The target was the DNA dC->dU-editing enzyme APOBEC-3H.

Target sequence: MNPLQEVIFCRQFGNQHRVPKPYYRRKTYLCYQLKLPEGTLIHKDCLRNKKKRHAEMCFIDKIKALTRDTSQRFEIICYITWSPCPFCAEELVAFVKDNPHLSLRIFASRLYVHWRWKYQQGLRHLHASGIPVAVMSLPEFEDCWRNFVDHQDRSFQPWPNLDQYSKSIKRRLGKILTPLNDLRNDFRNLKLE

Starting binder: MYEYEDFGPDSPLTRAEALRVAEAHLAYMGLDSPAILADIRSRSKRELLVYIREFYFGDPDAK

All interfaces here were predicted, and every change in binding was computed from them rather than measured.

With the starting binder as the template, the first variant swapped F to H at position 55 and K to Q at position 63. F55, in helix 3, had rested against target H17, R26 and W82. K63, the binder's C-terminal residue, had formed a salt bridge with target E56, lain against H54 and Y112, and hydrogen-bonded to the backbone of W82 and S83. Predicted affinity was lower, so the template was kept. The variant could not be placed reliably, but losing both a charge pair and a nonpolar ring was a plausible cause.

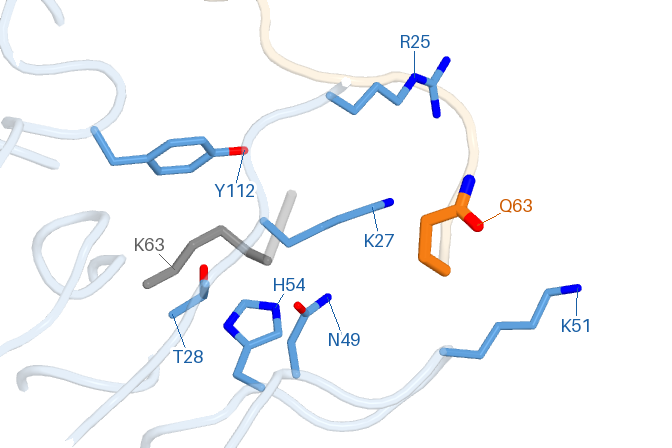
K to Q at position 63, overlaid on the template's pose, with the old side chain gray, the new one orange, and target residues including T28, H54 and Y112 blue. In every panel, a dashed line is a polar contact in that particular model; only those that persist from model to model count as bonds in the text.

The second variant changed D to L at position 39 and D to P at position 61. D39 had paired with target R18, while D61 had paired with target R25 and made backbone hydrogen bonds to K27 and N49. The swaps lowered predicted affinity and were dropped. No dependable pose emerged. Removing two acids that faced arginines probably hurt, and proline may also have distorted the loop.

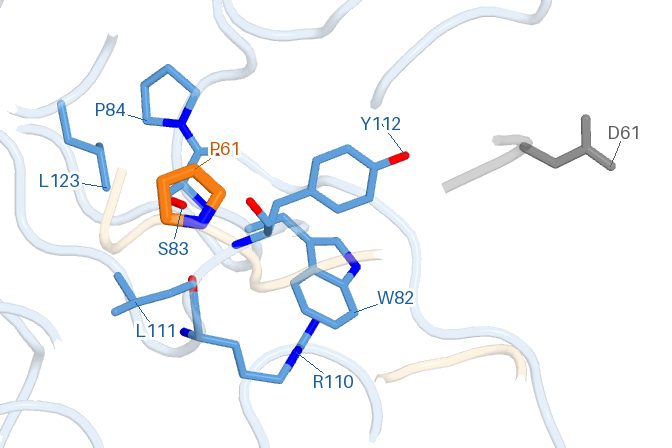
D to P at position 61, superimposed on the template's pose, with target W82, R110 and Y112 among the residues drawn.

Next came Y to F at position 4 and H to M at position 25. Y4 had made no lasting contact, whereas H25, in helix 1, had leaned on target W115 and F187. Predicted affinity fell, and the template stood. The binding geometry was uncertain. Position 25 was the likelier contributor because it lay at the interface, but the contacts offered no explanation.

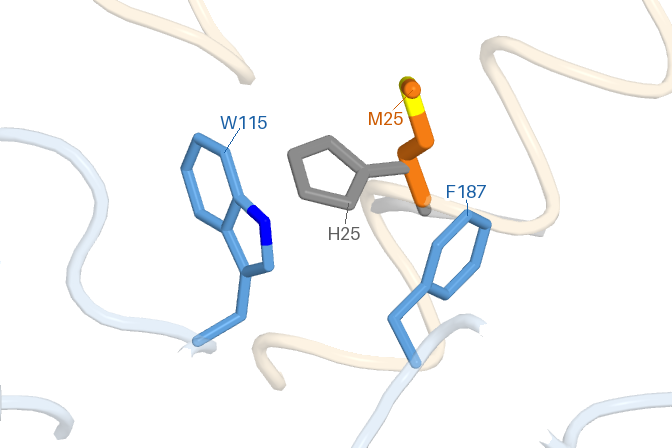
H to M at position 25, laid onto the template's pose, with target W115 and F187.

Variant 4 combined R to M at position 43 with K to Q at position 63. The loop residue R43 had sat against target R18, a like charge, and K63 had paired with target E56. This combination had lower predicted affinity and was set aside. Its placement was unresolved, though any relief from repulsion may have been outweighed by the loss of the terminal salt bridge.

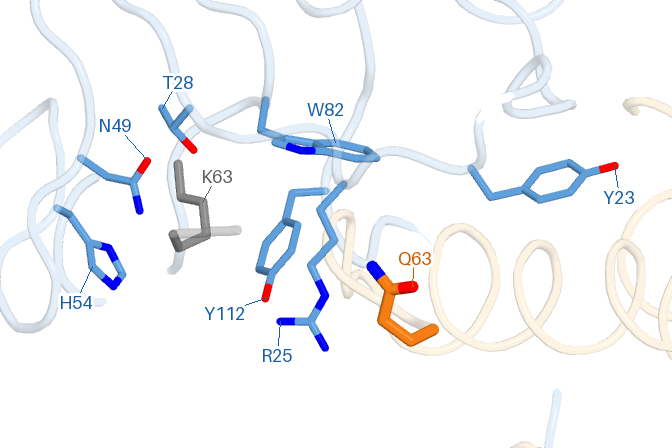
K to Q at position 63 on the template's pose, with target residues including N49, H54, W82 and Y112.

Variant 5 carried L to K at position 31 and K to R at position 63. L31, in the loop after helix 1, had touched target H17 and S168, while K63 had reached past target H54 to E56. Predicted affinity came out lower, leaving the template unchanged. There was no trustworthy pose to inspect. Arginine preserved the charge at position 63, so the new positive charge at position 31 seemed the more suspect, although neither swap was isolated.

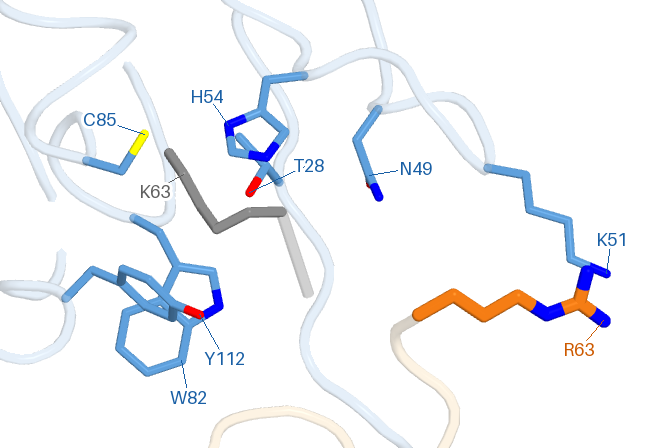
K to R at position 63, overlaid on the template's pose, with target residues including T28, H54, W82 and Y112.

Three swaps made up variant 6: M to S at position 29, E to D at position 47 and G to L at position 58. M29 had lain against target H114, E47 had grazed target K21, and G58 had brushed target Y112, V113 and W115. With predicted affinity lower, none was kept. The new contacts could not be established. Serine may have been too short to replace methionine, or leucine too bulky for the glycine's place in the loop.

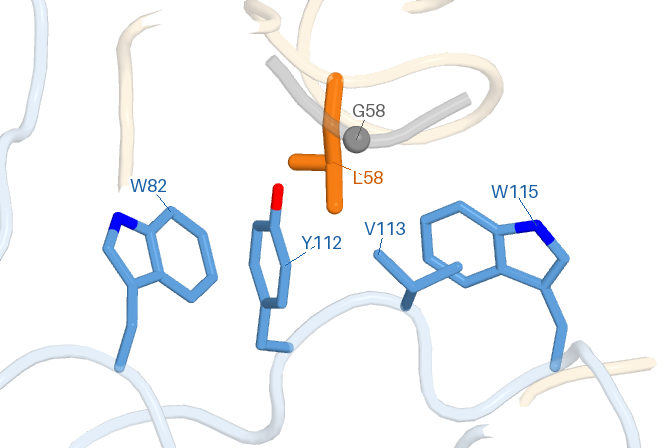
G to L at position 58, with target W82, Y112, V113 and W115.

Variant 7 changed H to M at position 25, L to S at position 31 and D to E at position 59. H25 had contacted target W115 and F187, and L31 target H17 and S168. D59 had formed a salt bridge with target R25 and a backbone hydrogen bond to Y112. Predicted affinity was below that of the template, which stayed. The model settled on no clear arrangement. Glutamate kept the charge, but its extra reach, or altered packing at the other two sites, could have spoiled the fit.

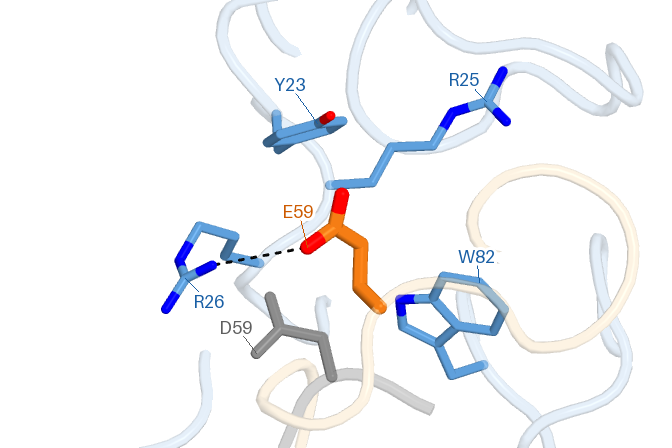
D to E at position 59, with target Y23, R25, R26 and W82.

In variant 8, the swaps were E to Y at position 47, F to W at position 55 and K to Q at position 63. E47 had only skimmed target K21, F55 had nestled against target H17, R26 and W82, and K63 had bridged to target E56. The result was lower predicted affinity, and the variant was discarded. Its pose was unreliable. It shared the missing terminal charge with the earlier glutamine variants, and the larger rings may have added crowding.

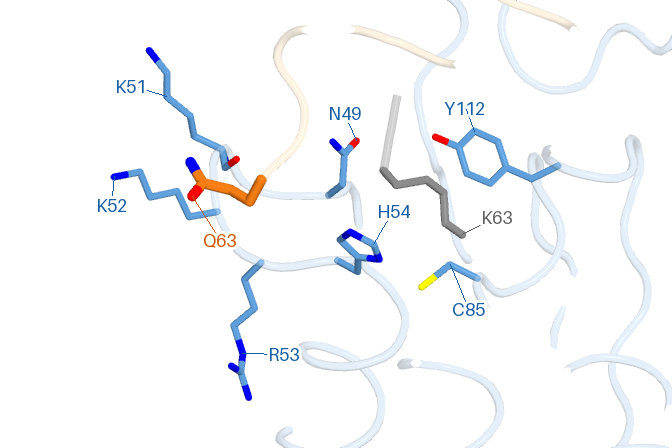
K to Q at position 63, superimposed on the template's pose, with target residues including N49, R53, H54 and Y112.

Variant 9 paired Y to F at position 28 with K to H at position 63. Y28, in helix 1, had lain across target W115, N185, D186, F187 and L190, while K63 had met target H54, E56 and Y112. Predicted affinity dropped, and neither swap was retained. No contacts could be assigned with confidence. A shorter, mostly neutral histidine would probably pair poorly with target E56, though the lost tyrosine hydroxyl may also have mattered.

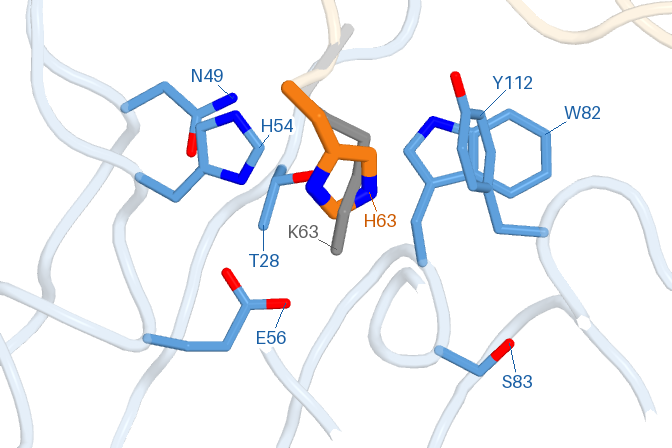
K to H at position 63, with target residues including H54, E56, W82 and Y112.

Variant 10 introduced I to L at position 36, G to M at position 58 and K to T at position 63. I36, in helix 2, had pressed against target Y165, G58 had lightly touched target Y112, V113 and W115, and K63 had paired with target E56. Affinity was predicted to be lower, so the template remained. The complex was poorly defined. Threonine lacked lysine's reach and charge, and replacing glycine may have restricted the loop.

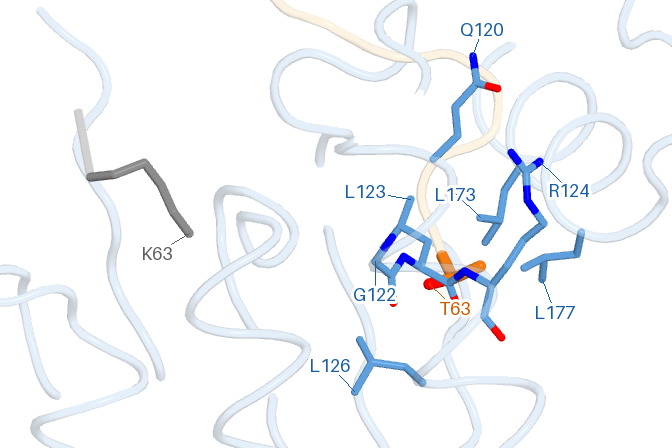
K to T at position 63, laid onto the template's pose, with target residues including Q120, L123, R124 and L126.

Variant 11 swapped D to E at position 39, R to M at position 43 and D to A at position 59. Both D39 and R43 had contacted target R18, and D59 had paired with target R25. These swaps gave lower predicted affinity and were not carried forward. Without a firm pose the cause stayed open, but alanine's inability to form the salt bridge was a reasonable candidate.

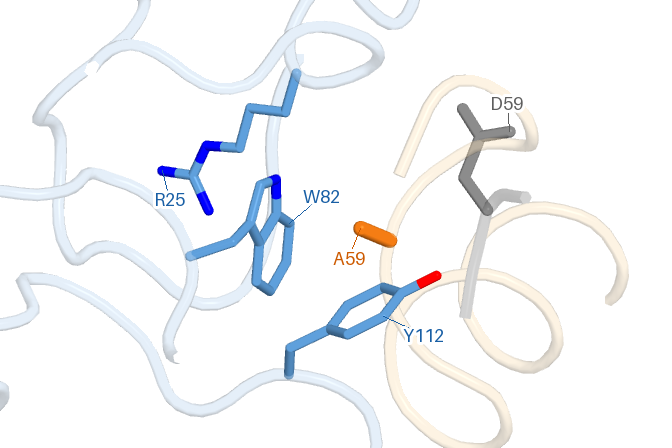
D to A at position 59, with target R25, W82 and Y112.

A to V at position 24 and K to L at position 63 formed variant 12. A24, in helix 1, had sat against target F187, and K63 had engaged target H54, E56 and Y112. Predicted affinity was lower, and the template held. The variant's position on the target was uncertain. Leucine could mimic lysine's hydrocarbon stem but not its charged tip, and valine may have fitted the helix less well than alanine.

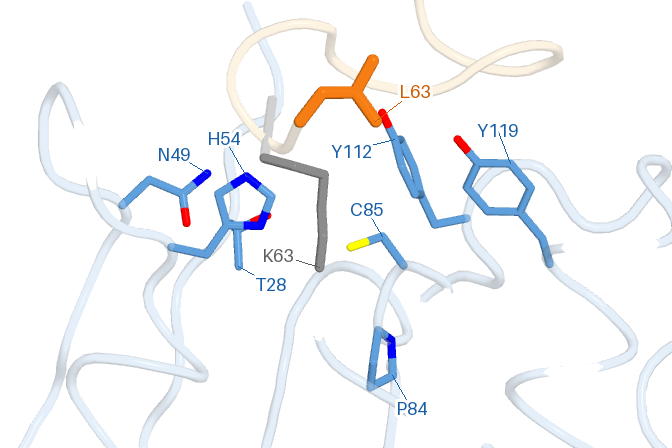
K to L at position 63, with target residues including T28, H54, C85 and Y112.

Variant 13 changed A to L at position 24 and F to H at position 55. A24 had touched target F187, and F55 had touched target H17, R26 and W82. The pair lowered predicted affinity and was left behind. No convincing pose was found. Position 24 may have had little room, or position 55 may have disfavored a polar ring, but neither idea had been tested alone.

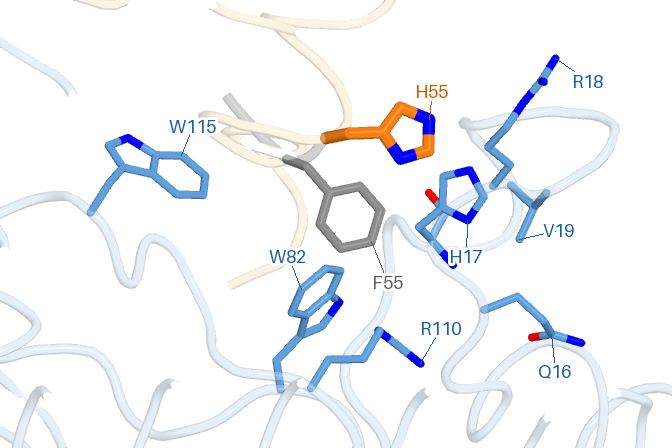
F to H at position 55, with target residues including H17, W82 and W115.

Variant 14 combined H to L at position 25 with R to M at position 43. H25 had rested on target W115 and F187, and R43 had lain close to the positive charge of target R18. Predicted affinity was far higher, and this variant became the template.

L25 kept both aromatic partners, and M43 still lay against target R18, now without the like charge. Elsewhere, binder Y2 gained contact with target F187, and binder M29 gained contact with target R172 and a backbone hydrogen bond to S168. Packing was lost between binder L31, D39 and E54 and target H17, R18 and W82, respectively. Leucine probably suited the aromatic patch while methionine relieved repulsion, but neither could be credited alone. M43 had already appeared in two variants with lower predicted affinity, each also missing a salt-bridging residue. M25 had appeared in two others, so nonpolar character at that position was no guarantee.

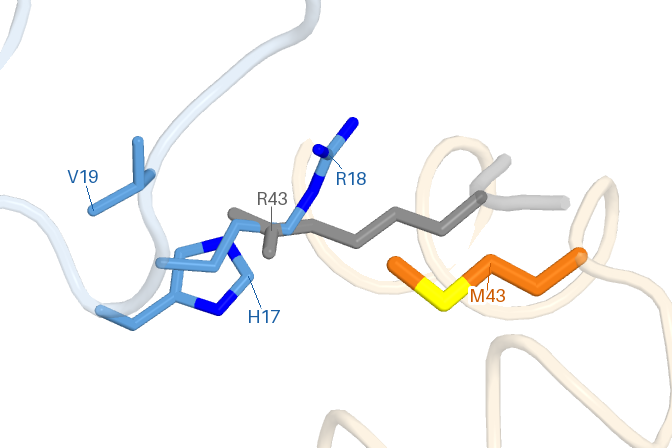
R to M at position 43, with target H17, R18 and V19.

On this template, variant 15 swapped I to N at position 36 and M to V at position 43. I36 had been tucked against target H17 and Y165, and M43 against target R18. Predicted affinity was far lower, so both template residues were kept. The variant could not be positioned with confidence. Polar asparagine likely suited the target's rings poorly, and valine may have been too short to lie along the arginine.

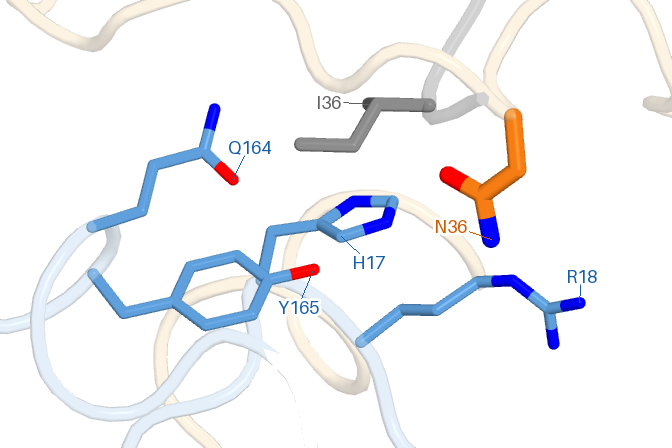
I to N at position 36, overlaid on the template's pose, with target H17, R18, Q164 and Y165.

Variant 16 carried L to M at position 26, L to D at position 31 and K to R at position 63. In the template, L26 of helix 1 had grazed target H17, and L31 had lain on target Q164, Y165 and S168. K63 had still contacted target N49, H54, E56, W82, S83 and Y112. Predicted affinity was higher, and all three swaps were adopted.

M26 made no persistent contact, while D31 hydrogen-bonded to target S168. R63 kept the salt bridge with target E56 and the packing against H54 and Y112. It lost the bonds to the backbone of target W82 and S83, but added a hydrogen bond to T28 and a backbone one to H54. Binder D32 gained a salt bridge with target R171, and binder D39 a backbone hydrogen bond to target R18. Binder Y28 gained packing with target F187 but lost a hydrogen bond to R172, and binder Y2 and L25 lost contact with target F187 and W115, respectively. The added polar contacts may have explained the gain. Since R63 had also accompanied K31 in variant 5, an acid perhaps suited that loop better than a base, although the templates differed.

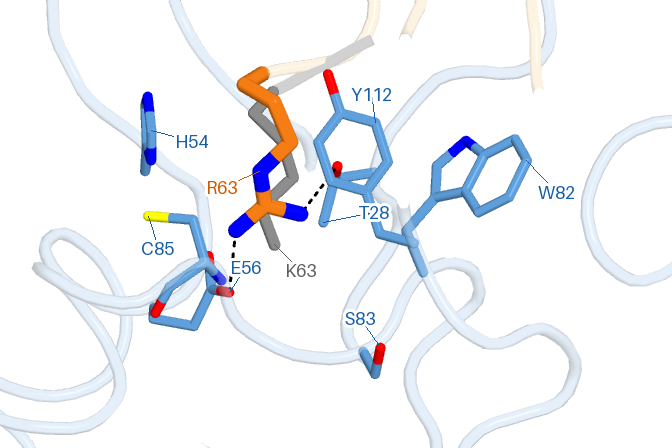
K to R at position 63, with target residues including T28, H54, E56 and Y112.

Variant 16 was the best design overall, with far higher predicted affinity than the starting binder. It carried L25, M26, D31, M43 and R63.

Final binder: MYEYEDFGPDSPLTRAEALRVAEALMAYMGDDSPAILADIRSMSKRELLVYIREFYFGDPDAR

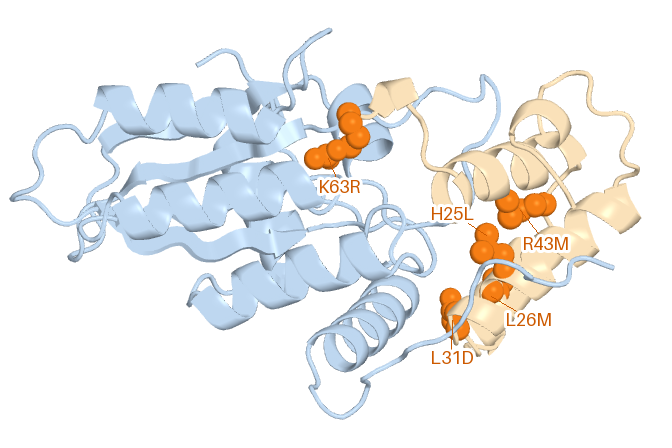
The whole final complex, with the target pale blue, the binder pale orange and the side chains that differ from the start as orange spheres.

For this target, the predictions favored a long, positive side chain at binder position 63, lying against target H54 and Y112 and reaching E56. They also favored acids facing the target's arginines: binder D59 and D61 at R25, E54 at R26, E47 at R18 and D32 at R171, with binder D31 bonding to target S168. Nonpolar and aromatic side chains carried much of the rest, with binder Y28 on target F187 and L190, M29 on H114, I36 on Y165, F55 on W82 and Y56 on W115. A long, neutral residue at position 43, beside target R18, was favored together with leucine at 25, although L25 was no longer a steady contact in the final complex.

The predictions disfavored variants that neutralized position 63, removed the acids at 39, 59 or 61, enlarged A24 or G58, replaced F55, or made position 36 polar while shortening 43. Every swap came with others, so these preferences applied to combinations and were only inferred for single positions.